The target is glutaredoxin from Pseudomonadota: MPDIVMYTTAMCPYCVRAKMLLQRKGMKWEEKRIDLDHSLAGEMQQRSNRRTVPQIFIGEHHVGGYDDMAELDAMGQLDPMLGLAPPRVPGDASHTMDASEDAPT

The starting nanobody, numbered sequentially along its chain like the target, is: QVQLQESGGGLVQAGGSLRLSCTTSGFTSNIAVVSWFRQAPGEEREFVGAIVVEDGLTDYADSVKGRFTISRDNAKNTFYLQMNSLKTEDTAVYYCAALDLPPGAPYGLDTKEYWGQGTQVTVSS

Every structure and effect here comes from computational prediction, and none is measured.

## Position 101

We begin in the binder's CDR3 loop, with isoleucine in place of Leu101, which only grazes the target's Pro13 and Tyr14. There is reason to expect that this mutation makes binding neither stronger nor weaker than in the starting design.

The isoleucine finds no lasting contact, and small gains and losses elsewhere seem to cancel. We keep the leucine.

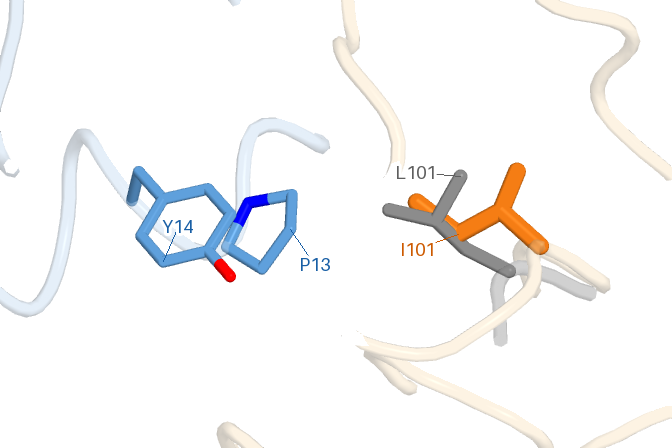
Isoleucine in place of Leu101, with the old side chain gray, the new one orange, and target residues Pro13 and Tyr14 blue. Dashes in these pictures mark polar contacts in a single prediction; a bond that most other predictions lack is treated as absent in the text.

## Position 52

In CDR2 we try leucine in place of Val52, which rests against the target's Pro13 and Val16. Here is the call: predicted binding is flat.

Leucine holds both contacts and also reaches the target's Arg17. Apparently there is room for a larger hydrophobic side chain but no reward for it, so valine stays.

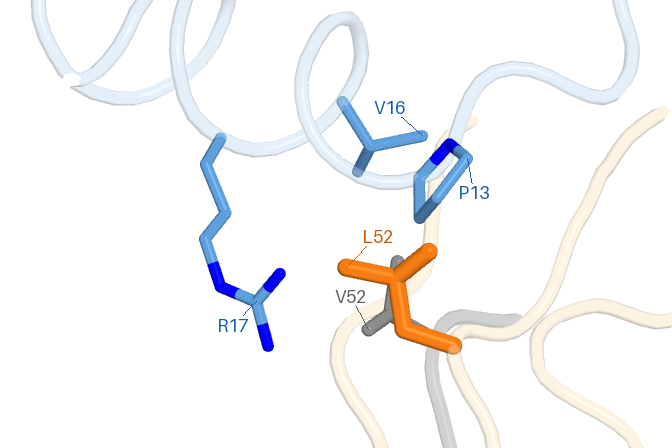
Leucine in place of Val52, beside target residues Pro13, Val16 and Arg17.

## Positions 33 and 97

Now take two mutations together: tryptophan in place of Val33 and isoleucine in place of Ala97. The valine touches the target's Pro13, and the alanine its Met11. Our model suggests that the pair hinders recognition of the target.

The variant cannot be placed reliably on the target, so we have no new contacts to read. Both side chains grow, and either could crowd the interface. We keep neither.

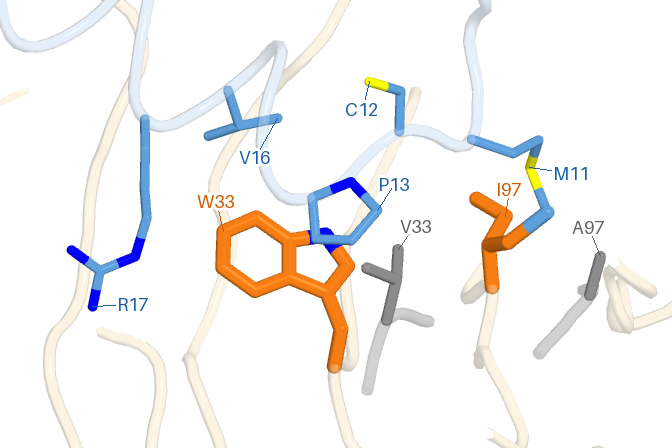
Tryptophan in place of Val33 and isoleucine in place of Ala97, with target residues including Met11 and Pro13.

## Positions 57 and 107

This variant has isoleucine in place of Leu57 and leucine in place of Tyr107. Leu57 lies against the target's Arg17 and Met20. Tyr107 hydrogen-bonds to the target's Thr9 and touches its Val53 and the stretch from Met11 to Tyr14. Seemingly, the variant's modelled affinity is lower than that of the best design so far.

No dependable binding geometry emerges, and we drop the pair. Losing such a well-connected tyrosine is a plausible cause, though we cannot separate the two mutations.

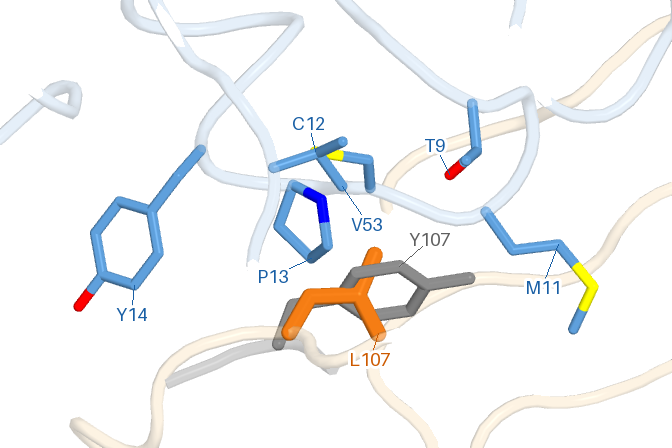
Leucine in place of Tyr107, among target residues Thr9, Met11 to Tyr14, and Val53.

## Phenylalanine at 57 and 107

Suppose we put phenylalanine in place of both Leu57, next to the target's Arg17 and Met20, and Tyr107, the partner of its Thr9. There is reason to expect that this makes binding weaker.

The arrangement of the complex is again uncertain. Phenylalanine keeps the ring at 107 but lacks the hydrogen-bonding hydroxyl, while a ring at 57 may fit poorly. Either could be responsible, and we stay with the starting design.

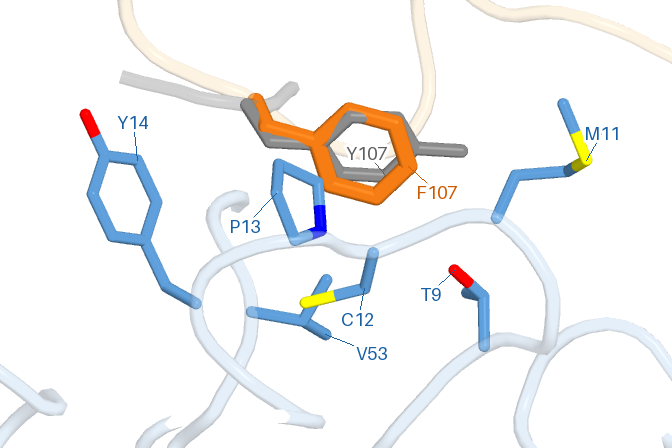
Phenylalanine in place of Tyr107, among target residues Thr9, Met11 to Tyr14, and Val53.

## Positions 54 and 58

Within CDR2 we put glutamine in place of Glu54 and methionine in place of Thr58. The glutamate forms a salt bridge with the target's Arg17, and the threonine just brushes its Val16. The call for this pair is that computed binding is flat.

The salt bridge goes, and both new side chains only skim the target. Perhaps that bridge is dispensable because the binder's Asp55 also pairs with the same arginine. Neither mutation is carried forward.

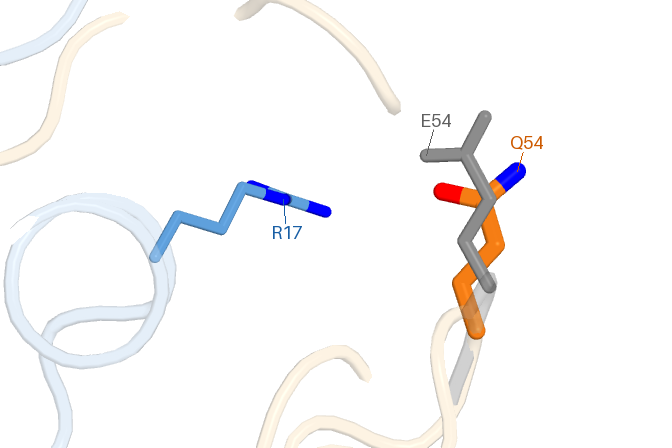
Glutamine in place of Glu54, near target residue Arg17.

## Position 33

Over in CDR1, consider leucine in place of Val33, whose one partner on the target is Pro13. Our model suggests that this greatly enhances recognition of the target.

Leucine spans the target's Met11, Cys12 and Pro13, although a few CDR3 contacts fall away. Its extra reach probably covers more of this nonpolar patch. Tryptophan may have been too bulky here, but it was never tested alone. This variant becomes the best design so far.

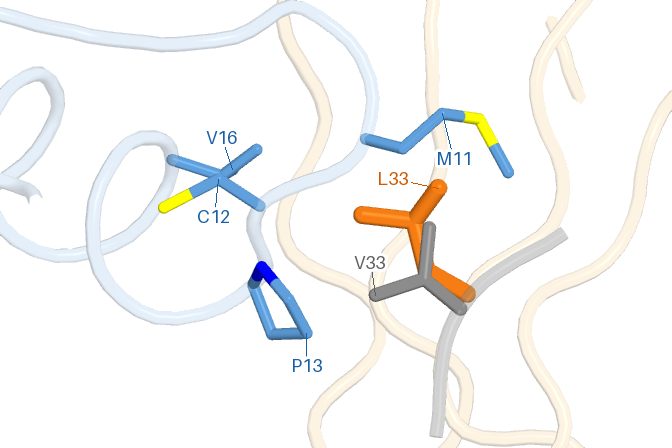
Leucine in place of Val33, with target residues Met11, Cys12, Pro13 and Val16.

## Glutamine at 52

On that background we try glutamine in place of Val52, the neighbor of the target's Pro13 and Val16. Predicted affinity appears lower than for the best design so far.

Glutamine hydrogen-bonds to the target's Arg17 and to the backbone of its Pro13, but gives up Val16. A polar group must shed water to enter an interface, and the new bonds may not repay that cost and the lost hydrophobic contact. We keep valine.

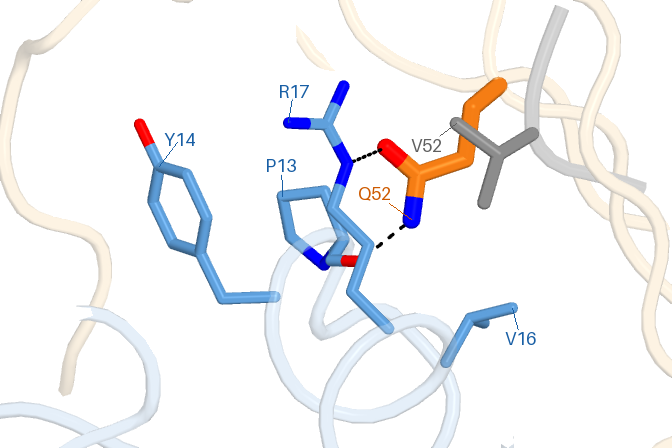
Glutamine in place of Val52, with target residues Pro13, Tyr14, Val16 and Arg17.

## Position 113

Next comes leucine in place of Glu113, a CDR3 residue that leans on the target's Met11. We have reason to expect binding that is neither stronger nor weaker.

Leucine touches the same methionine, and the binder's Ser35 joins in. This contact seems indifferent to whether the side chain is charged, and the glutamate stays.

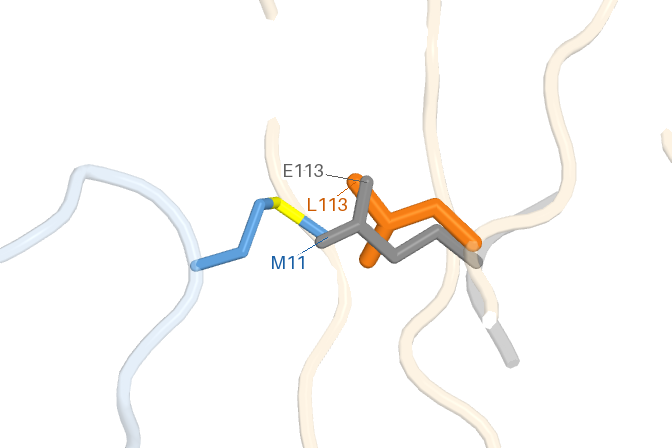
Leucine in place of Glu113, beside target residue Met11.

## Positions 55 and 57

Here we have arginine in place of Asp55 and isoleucine in place of Leu57. The aspartate forms a salt bridge with the target's Arg17, and the leucine contacts its Arg17 and Met20. Here is the call: predicted binding is sharply down.

We get no trustworthy structure of the complex, but chemistry offers a suspect. Reversing the charge at 55 would turn attraction to the target's Arg17 into repulsion. That remains an inference, since two residues change at once, and we discard both mutations.

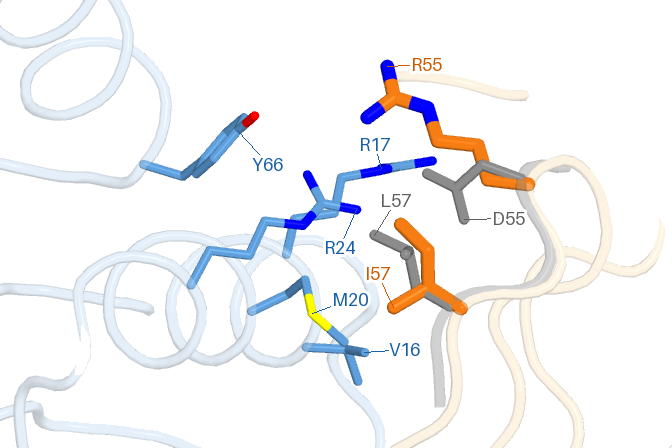
Arginine in place of Asp55 and isoleucine in place of Leu57, laid onto the earlier design's pose near target residues including Arg17 and Met20.

## Positions 57 and 108

Now isoleucine in place of Leu57 comes with threonine in place of Gly108. The leucine sits against the target's Arg17 and Met20, while the glycine, in CDR3, has no consistent partner. Our model suggests that this combination enhances recognition of the target.

Isoleucine contacts the target's Val16 and Met20, and threonine reaches its Thr52. The binder's Ala105 and Tyr107 also regain their contacts with the target's Tyr14. Either mutation could supply the gain, and we carry both forward in the new best design so far. Since isoleucine is acceptable here, its earlier companions at 107 and 55 look like the likelier causes of those setbacks.

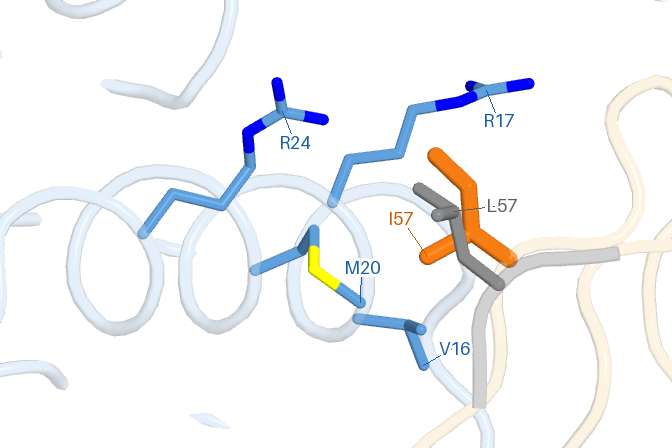
Isoleucine in place of Leu57, with target residues Val16, Arg17, Met20 and Arg24.

## Positions 52 and 104

This variant carries asparagine in place of Val52 and valine in place of Gly104. Val52 meets the target's Pro13 and Val16, and Gly104 lightly touches its Tyr14. Seemingly, computed affinity is far lower than for the best design so far.

The model settles on no convincing complex. Asparagine may suit the nonpolar patch poorly, as glutamine seems to, or valine may restrict a CDR3 shape that glycine allows. We leave both behind.

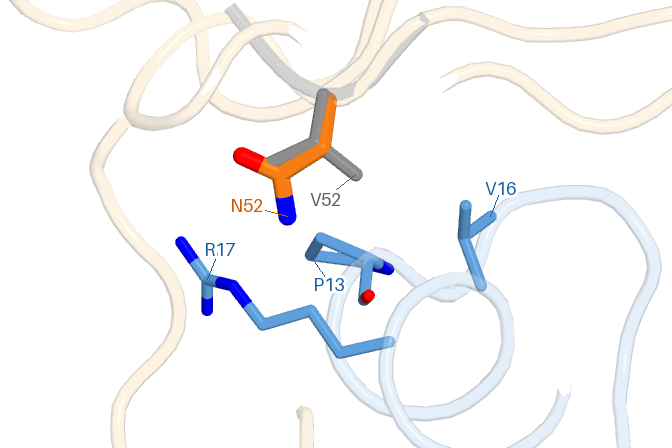
Asparagine in place of Val52, laid onto the earlier design's pose beside target residues Pro13, Val16 and Arg17.

## Methionine at 57

What about methionine in place of Ile57, which lies against the target's Val16 and Met20? There is reason to expect that this makes binding weaker.

Methionine keeps the target's Met20 but trades its Val16 for Arg17. Farther away, the binder's Tyr107 loses its hydrogen bond to the target's Thr9, and CDR3 loses contacts with its Tyr14. The compact, branched isoleucine may seat the whole binder better, and we retain it.

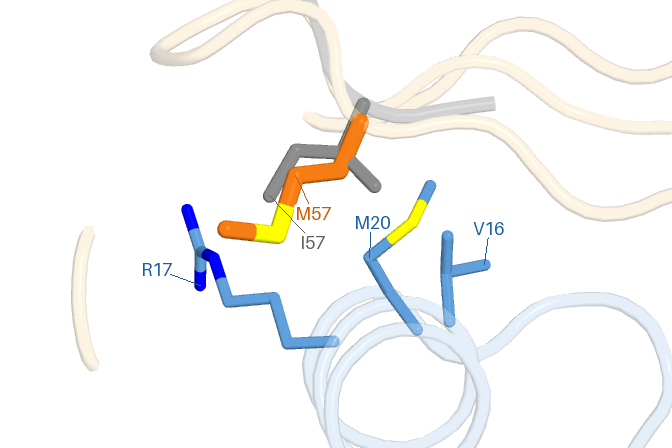
Methionine in place of Ile57, with target residues Val16, Arg17 and Met20.

## Position 99

Back in CDR3, we try threonine in place of Leu99, which touches the target's Pro13. The call for this mutation is that predicted binding is up.

Threonine hydrogen-bonds to the backbone of the target's Met11. The binder's Ala32 now meets the target's Pro13, and its Pro106 meets the target's Thr52. A small polar side chain probably works here because it finds a partner while other residues keep the proline covered. This is now the best design so far.

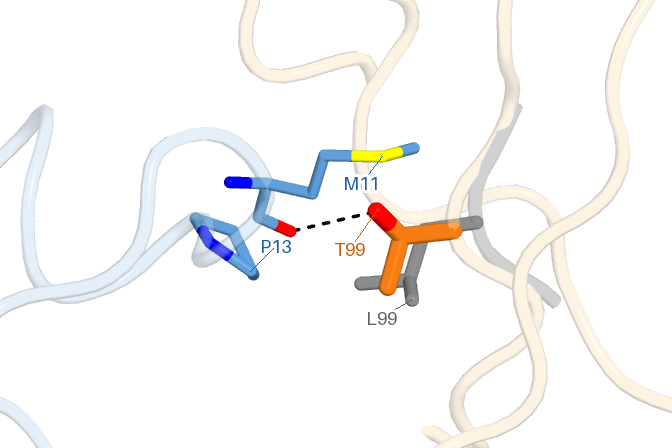
Threonine in place of Leu99, beside target residues Met11 and Pro13.

## Positions 107 and 110

Take glutamine in place of Tyr107 together with leucine in place of Asp110. The tyrosine hydrogen-bonds to the target's Thr9 and contacts its Met11, Cys12, Tyr14 and Val53, while the aspartate scarcely reaches its Arg51. Our model suggests that the pair hinders recognition of the target.

Glutamine preserves the bond to the target's Thr9 and adds one to the Met11 backbone, but it no longer packs against Thr9, Met11 or Tyr14. Leucine makes no stable contact. Hydrogen bonds may be unable to replace the ring's broad surface, though the mutation at 110 could also contribute. We adopt neither.

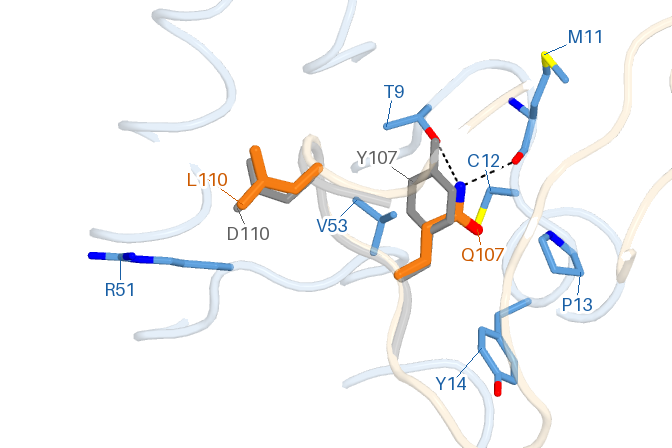
Glutamine in place of Tyr107 and leucine in place of Asp110, with target residues including Thr9, Met11, Tyr14, Arg51 and Val53.

## Position 105

Consider glycine in place of Ala105, whose backbone hydrogen-bonds to the target's Tyr14. Modelled affinity seems about the same as for the best design so far.

Glycine makes the same bond, which needs no side chain. The binder's Pro106 slips off the target's Thr52 at no evident cost, and we keep alanine.

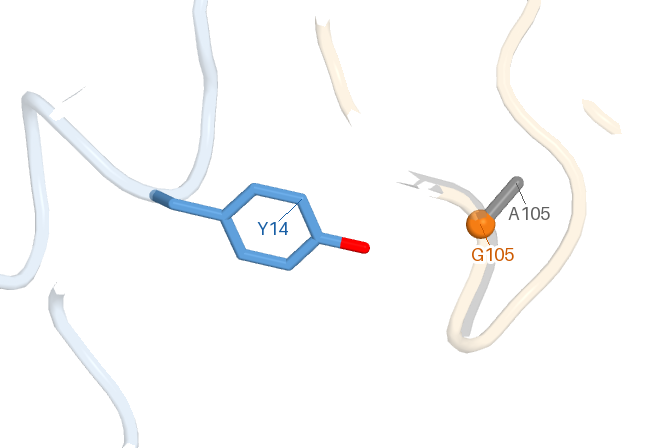
Glycine in place of Ala105, beside target residue Tyr14.

## What the predictions favor

The best design overall has leucine in place of Val33, isoleucine in place of Leu57, and threonine in place of both Leu99 and Gly108. It is predicted to bind far better than the starting design, with a confidently modelled interface.

Its sequence is: QVQLQESGGGLVQAGGSLRLSCTTSGFTSNIALVSWFRQAPGEEREFVGAIVVEDGITDYADSVKGRFTISRDNAKNTFYLQMNSLKTEDTAVYYCAATDLPPGAPYTLDTKEYWGQGTQVTVSS

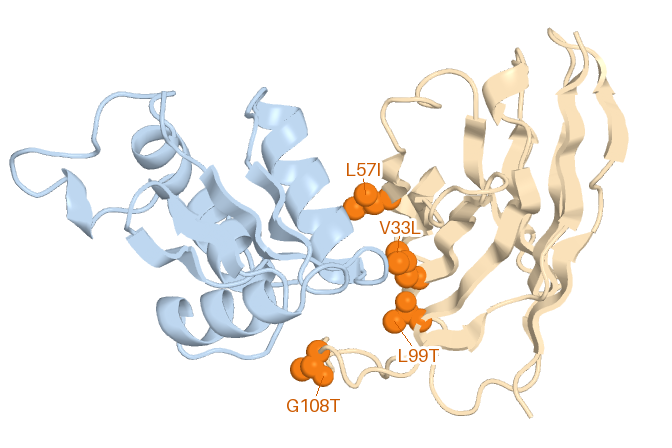
The whole final complex, with the target pale blue, the binder pale orange, and side chains that differ from the start as orange spheres.

So what does this target want? The predictions favor a binder that covers its Met11, Cys12, Pro13 and Val16 with moderately sized hydrophobic side chains, especially leucine at binder position 33, along with valine or leucine at 52. In CDR3, they favor tyrosine at 107, which offers both a ring and a hydrogen bond, and a small hydrogen-bonding threonine at 99. Isoleucine at 57, against the target's Met20, and threonine at 108, against its Thr52, are favored as a pair.

The target's Arg17 and Lys19 are met by the binder's acidic Asp55 and Asp59, although Asp59 is never varied. Binder positions 54, 58, 101, 105 and 113 tolerate the mutations tried. The predictions argue against a polar amide at 52 and methionine at 57. Less directly, because the evidence comes from paired mutations, they also argue against a positive charge at 55, heavy bulk at 33 and 97 together, and giving up the tyrosine at 107.